# Reshaping a helical minibinder against a bacterial mismatch-specific DNA glycosylase

Target sequence: MLPDLLKPNLKIVFCGTAAGSVSAKRGFYYAGPGNKFYPILHKVGLTPYQLKPNEFSKLLKFSIGLTDIVKNESGSDDSLNNSAFDVESFKEKINRYGPKIVAFNGKKAAAWALGKKGRTGKVEYGISDKKIKGAQVIVLPSTSGAANGYWDERKWIELAELFDKS

Starting binder: MSELAEVLRSLAREMADGTDELAEAIRGFWRLIVKVPREGGHHHHHHSSSSEVAAALRELRRERRANGPDPAAEVRALRELMDIYRRSQ

The two are predicted to dock like this:
Amino acid sequence: MLPDLLKPNLKIVFCGTAAGSVSAKRGFYYAGPGNKFYPILHKVGLTPYQLKPNEFSKLLKFSIGLTDIVKNESGSDDSLNNSAFDVESFKEKINRYGPKIVAFNGKKAAAWALGKKGRTGKVEYGISDKKIKGAQVIVLPSTSGAANGYWDERKWIELAELFDKS
Amino acid sequence: MSELAEVLRSLAREMADGTDELAEAIRGFWRLIVKVPREGGHHHHHHSSSSEVAAALRELRRERRANGPDPAAEVRALRELMDIYRRSQ
């Protein structure tokens, strides 16, 4: 499993569902083949060069943190037990560290965190009306290679615009 | 990718272990150059301004390589070049 990458007063904390199998094995966030996380951060202007997965800790220098809803299991979203989704622990972290923006990488994590019990059909991409412990919330198309059919850069551009205002 | 984008990305990698202020300055510059949309399907670059800023960034990189990092001076230089670039848009 991957440790949280957090410190007080970050502008963005990204939250996924759980580490994918490749990422968990390598020990780096978003390290699976075809994952668009590091390319899209660079493309929209949140990092000034494209980080490699083994450089993920440098995201703190750019006011970006990382966590997941599920910290004690790994794998695809569909392989996870519902009991593994510790939403209250996640919310406590957001309260403690006080980030400006919580950005969900995919609908599944958002569906748990926003009280929809994992039902992705009840969650829309984009800036949410709801906040989490004072943080603004945005739901983004997943960067996973398995989600290529859902990929849309426009919501990631909206994140960069929100970052500019924060 | 423009020559400005390429030199800025190169500097960003070289400055990655610098101060938080330097990291924010270079990231902010990168954000500035990537967020500016152009109408139409083809970008009209104002080559004199972009080329001059790119040349100045290459000079900063050369000086950093020769004399070692100076984060305070580098932040000041980056902010000045950002202002020049911003006014040329």

The site centred on the target's H42–Q50 stretch, which runs from a helix into a loop, flanked by helical K61, F62, A160, F163 and D164. The 89-residue binder met it with helix 1, helix 2 and the loop between them. All structures here were modelled, and each effect came from comparing predicted interfaces rather than from measurement. Each mutant was judged against the parent sequence, meaning the best design up to that point.

## I26F

Binder I26, in helix 2, rested against target P48. The mutant was a better predicted binder and became the parent sequence. F26 kept that partner, while the binder's loop gained contacts, A16 with target F62 and D17 with target K58. Aromatic rings stack well against proline, which probably suited phenylalanine here.

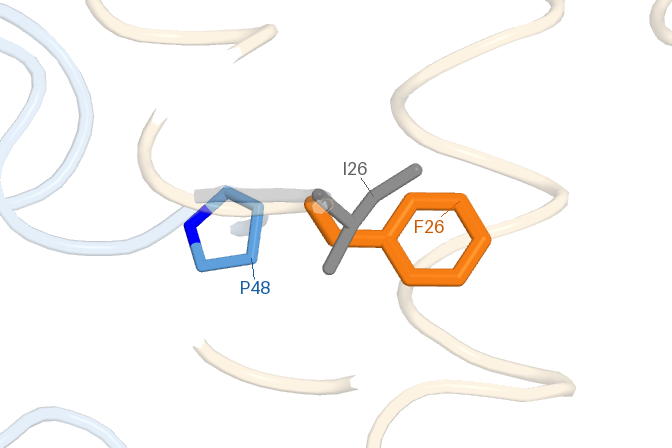
I26F beside target P48, with the old side chain in gray, the new one in orange and target residues in blue. In every panel, a dashed line is a polar contact in that particular model; the discussion ignores those that don't recur across predictions.

## A12I, R13K and W30M

In helix 1, A12 touched target P48, while R13 lay along target Y49, hydrogen-bonded to the Q50 backbone and paired with E55. W30, in helix 2, covered target H42, G45 and P48 and hydrogen-bonded to H42.

The mutant ranked far worse, and no reliable binding mode emerged. Methionine lacks tryptophan's broad ring and hydrogen-bond donor, a plausible cause, though either helix 1 substitution could have contributed.

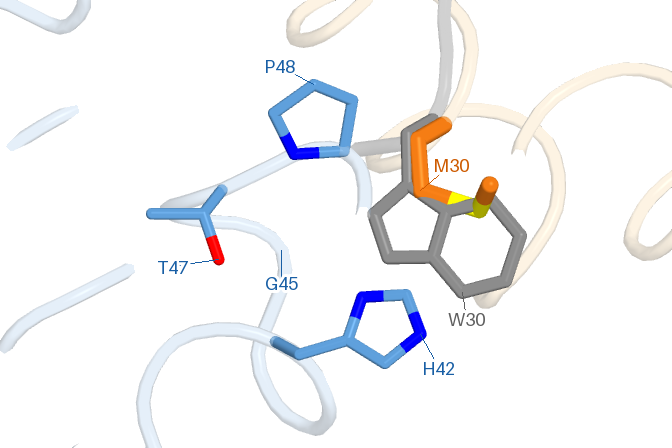
W30M overlaid on the parent complex, with target H42, G45, T47 and P48.

## D20P

D20, near the start of helix 2, formed salt bridges with target K7 and K61. Proline was predicted to destabilize the complex. It made no lasting contact, and the hydrogen bond from the binder's G18 backbone to K61 disappeared, although V34 reached target V44. Removing the negative charge beside these lysines probably accounted for the decline.

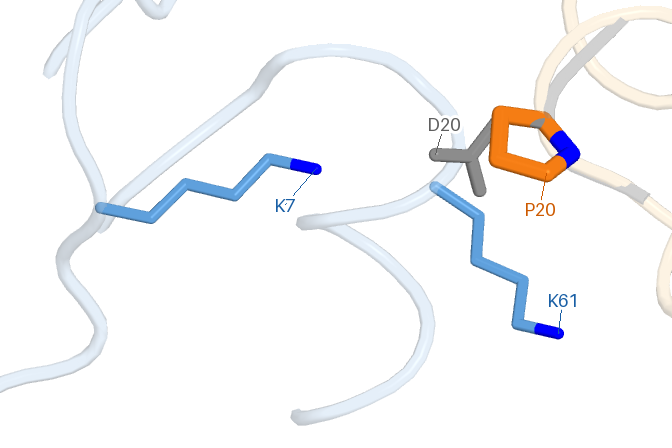
D20P with target K7 and K61.

## D20P, A23L and E74Y

Here the substitution of lysine-paired D20 was joined by changes at A23, which nestled against target K61 and F62, and E74, in helix 4 outside the interface. This was a far poorer predicted binder, and the model could not place it with confidence. Lost salt bridges may have contributed, but the remaining substitutions could not be assessed separately.

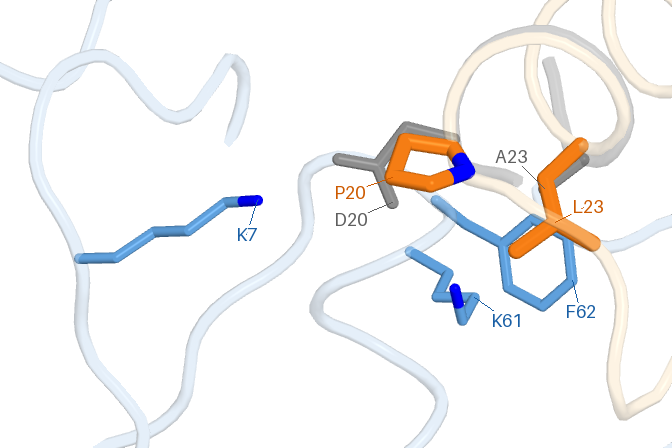
A23L and D20P overlaid on the parent complex, with target K7, K61 and F62.

## D20P, A23L and M82R

The same substitutions at D20 and A23, facing target K7, K61 and F62, came with one at M82, a helix 4 residue that did not engage the target. The mutant scored below the parent sequence.

P20 only grazed K61, L23 lay against K61 and F62, and R82 remained unengaged. Binder A16 shifted from target F62 to Y49, D17 left target K58, and R27 gained target T47. Leucine could apparently be accommodated, perhaps by displacing the neighbouring loop.

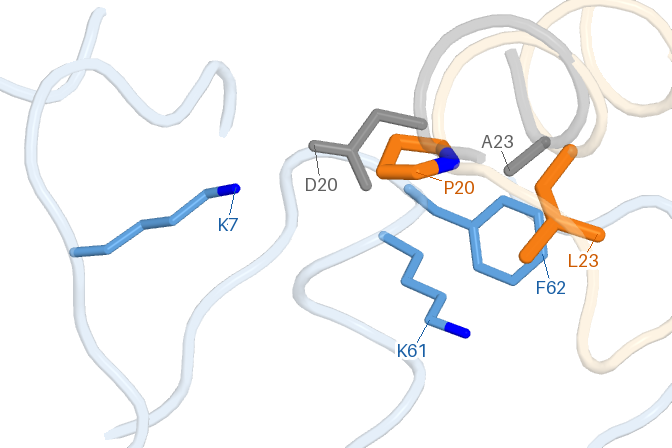
A23L and D20P with target K7, K61 and F62.

## R9S, R27Q and R31P

R9, in helix 1, leaned on target H42 and Y49. In helix 2, R27 hydrogen-bonded to the target's G45 backbone and lay across L46, P48 and F163. R31 bonded to the target's V44 backbone, touched G45 and A160, and paired with D164.

The combination was predicted to be severely damaging. S9 found the backbone of target P48, and Q27 those of L46 and F62, but P31 scarcely reached G45. Binder G18 and D20 also lost their links to target K61 and K7, respectively. The shorter residues probably could not replace arginine's reach and charge, and proline may have distorted the helix.

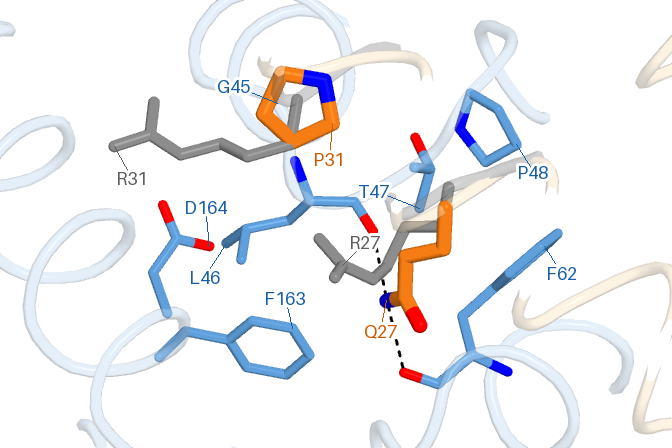
R27Q and R31P with target G45, L46, T47, P48, F62, F163 and D164.

## R9K, D17Q and R31V

R9 contacted target H42 and Y49, loop residue D17 paired with target K58, and R31 spanned target V44, G45, A160 and D164. The mutant ranked worse.

K9 retained only H42 and V31 only G45. Q17 touched K58 and K61 and bonded to the K58 backbone, without the charge pairing. Binder R27 took up a salt bridge to D164 but left P48, and the G18–K61 and D20–K7 links to the target were lost. Valine's inability to supply R31's polar interactions was one likely cost.

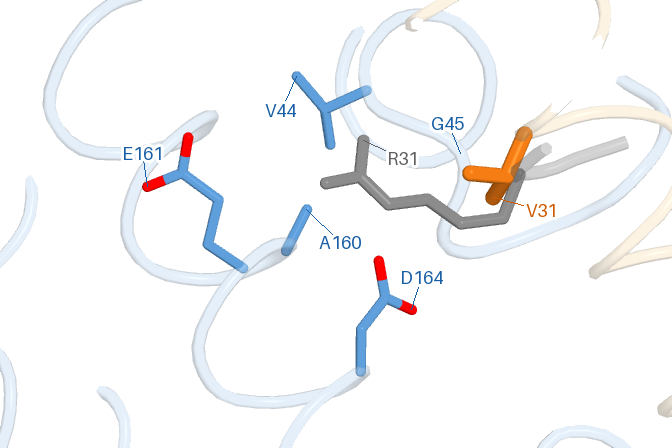
R31V with target V44, G45, A160, E161 and D164.

## H44R, A54R and E63R

The binder's H44, in a loop, and A54 and E63, in helix 3, had no persistent contact with the target. The mutant scored above the parent sequence and replaced it. None of the new arginines engaged the target either, so contacts did not explain the gain. An effect on the binder's fold or overall charge was possible.

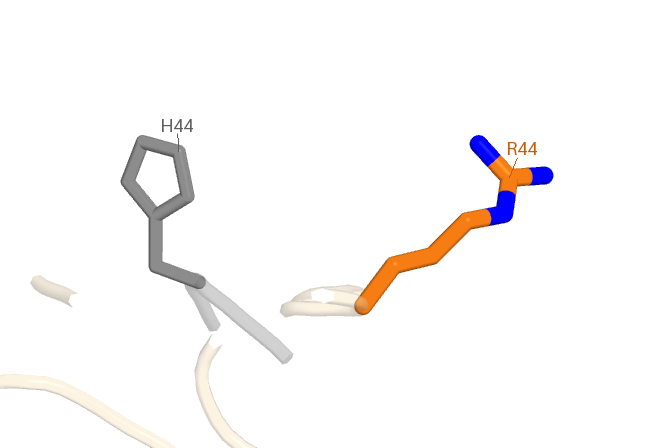
Binder H44R, with the old binder overlaid on the new pose and no target residue near enough to show.

## D20P, A23L and P37E

D20 still paired with target K7 and K61, A23 touched K61 and F62, and P37, late in helix 2, was outside the interface. These substitutions were predicted to be tolerated, ranking about level with the parent sequence, which was retained.

P20 and E37 made no sustained contacts, while L23 kept alanine's partners. The binder's loop lost its hold on target K58, K61 and F62, but A16 reached target Y49, W30 bonded to the target's T47 backbone, and V34 met target V44. These gains may have offset the losses. D20's salt bridges thus seemed helpful but dispensable in this background.

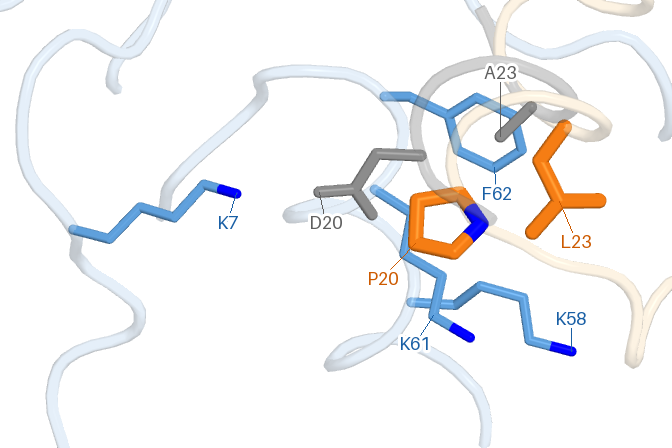
A23L and D20P with target K7, K58, K61 and F62.

## R9Q, D17W and F26Y

R9 rested on target H42 and Y49, D17 on target K58, and F26 on target P48. Together, the substitutions were predicted to destabilize the complex greatly.

Q9 kept only H42, Y26 stayed on P48, and W17 lay against P48 and F62 instead of K58. Binder R13, A16 and G18 lost their links to target Q50, F62 and K61, respectively. The bulky tryptophan may have rearranged the loop, though the effect of tyrosine's added hydroxyl remained unresolved.

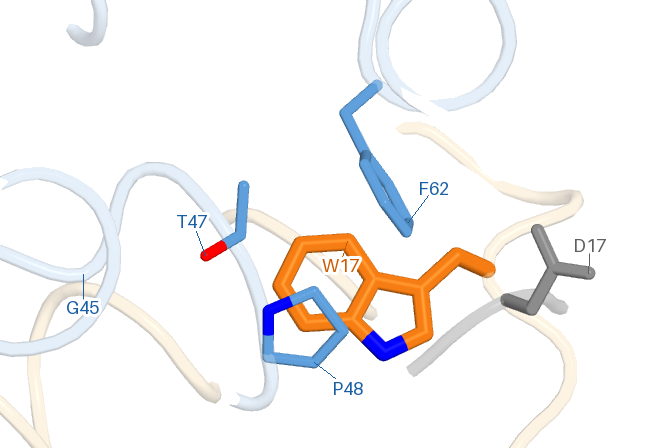
D17W, with the old binder overlaid on the new pose, beside target G45, T47, P48 and F62.

## S10D, P37E and A77R

S10 in helix 1, P37 in helix 2 and A77 in helix 4 all lacked stable target contacts. The combination was predicted to be advantageous and was carried forward as the parent sequence.

The new side chains also stayed out of the interface. However, W30 bonded to the target's T47 backbone, V34 met target V44 and R38 reached target I157, while R13 lost its bond to target Q50. Removing proline may have regularized the end of helix 2, but P37E was never tested alone.

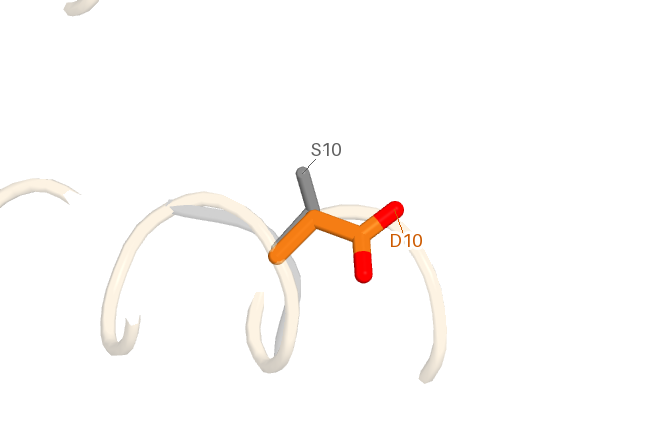
Binder S10D, with no target residue near enough to show.

## D17Y, A23W and W30Q

D17 paired with target K58, and A23 sat against target K61 and F62. W30 covered target H42, G45 and P48, with hydrogen bonds to H42 and T47.

The mutant scored far below the parent sequence and yielded no trustworthy docked structure. As with methionine earlier, losing the W30 ring was a reasonable suspect, but so was crowding from the aromatics at 17 and 23.

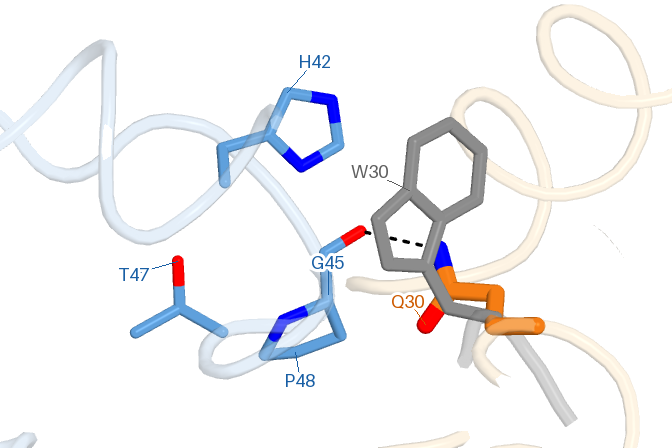
W30Q with target H42, G45, T47 and P48.

## A12V, A23D and F26R

A12 and F26 both touched target P48, and A23 adjoined target K61 and F62. This mutant was a much poorer predicted binder.

V12 and R26 still contacted P48, and D23 formed a salt bridge to K61 while touching F62. Yet binder R9 lost target H42 and Y49, and D17 no longer lay against target K58. Putting charges against the nonpolar P48 and F62 probably cost more than the new salt bridge returned.

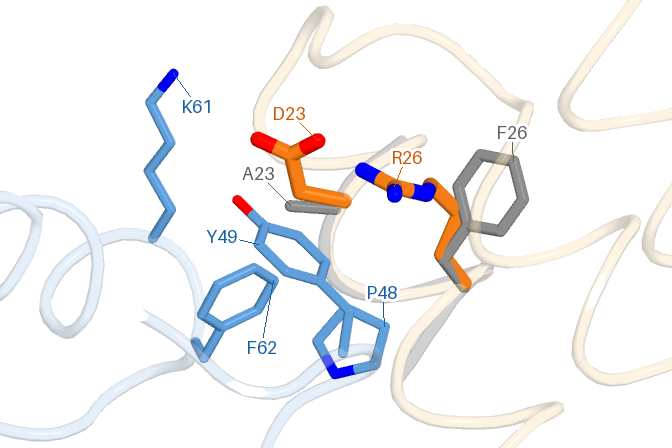
A23D and F26R with target P48, Y49, K61 and F62.

## R38S

R38, at the end of helix 2, lay against target I157. Serine left the ranking essentially unchanged, and the parent sequence was kept. The short side chain lost the contact, suggesting that this peripheral interaction contributed little.

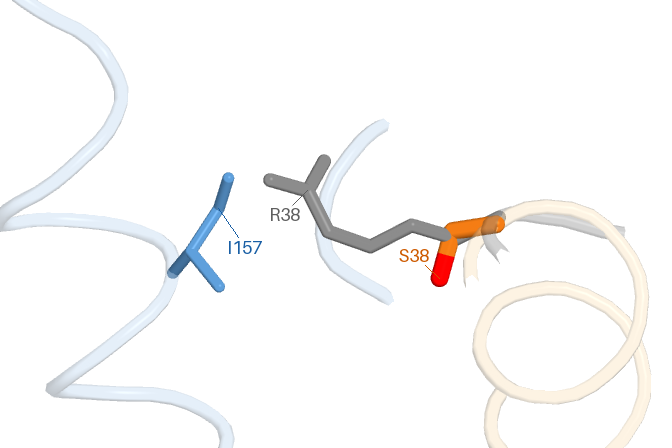
R38S with target I157.

## R13M

R13, in helix 1, ran along target Y49. Methionine was predicted to be tolerated, with no clear gain, and was not adopted. M13 also lay against Y49, implying that a long side chain could serve here without a charge.

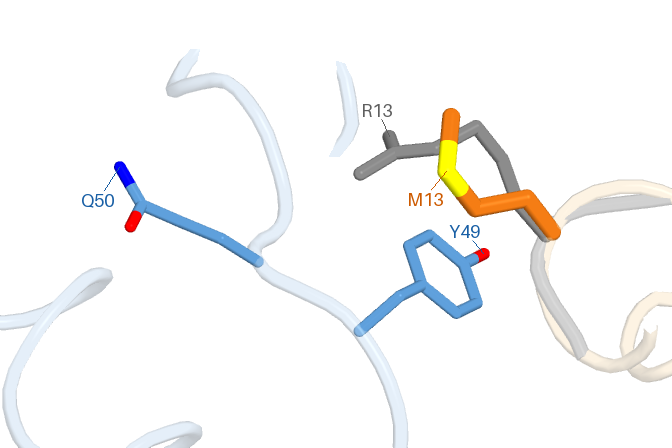
R13M with target Y49 and Q50.

## G18W, D20E and K35N

The loop's G18 backbone hydrogen-bonded to target K61, D20 paired with target K7 and K61, and K35, in helix 2, paired with target D164. The mutant ranked far worse.

W18 leaned on K61 and F62 in place of the hydrogen bond, E20 paired only with K7, and N35 hardly reached D164. Binder D17 lost its packing with target K58, and R27 lost target G45 and P48. Replacing flexible glycine may have strained the loop, compounding the lost salt bridges.

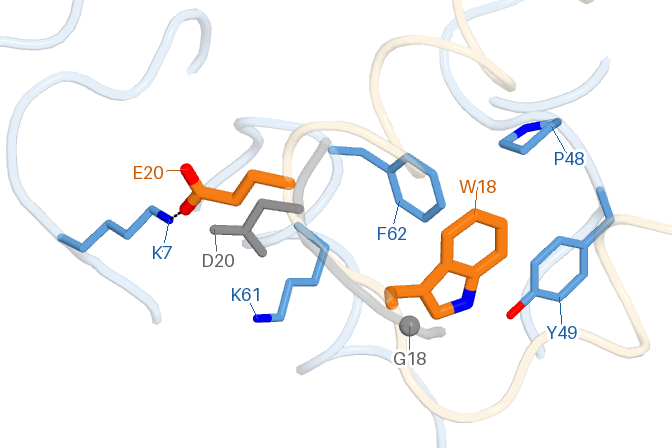
G18W and D20E with target K7, P48, Y49, K61 and F62.

## What the target wants from a binder

The best design carried I26F, H44R, A54R, E63R, S10D, P37E and A77R. It ranked far better than the start, with a confidently modelled interface.

Final binder: MSELAEVLRDLAREMADGTDELAEAFRGFWRLIVKVEREGGHHRHHHSSSSEVRAALRELRRRRRANGPDPAAEVRRLRELMDIYRRSQ

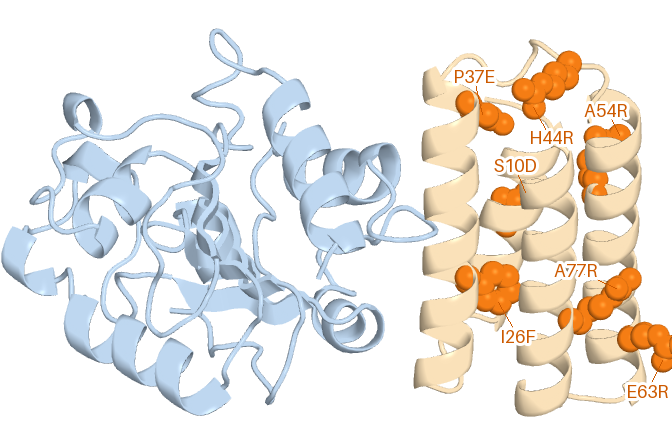
The final complex, with the target in pale blue, the binder in pale orange and side chains differing from the start as orange spheres.

The predictions favored a nonpolar centre around target P48, with phenylalanine at binder position 26 and tryptophan at 30, where the ring also served target H42. Arginines at 27 and 31 supplied packing and hydrogen bonds to the backbone of target G45 and V44, while R9 covered target H42 and Y49. Apart from F26, support for these choices came from mutants with several substitutions.

At the edges, the favored design matched charges, placing D17 and D20 against the target's lysines and R31 and K35 against target D164. It kept small residues at 12, 18 and 23, although leucine could fit at 23. Positions 13 and 38 were permissive, and substitutions outside the interface could help.

The predictions argued against combinations that removed W30, shortened R27 or R31, put charges at 23 and 26, or added bulky aromatics to the loop at 17 or 18.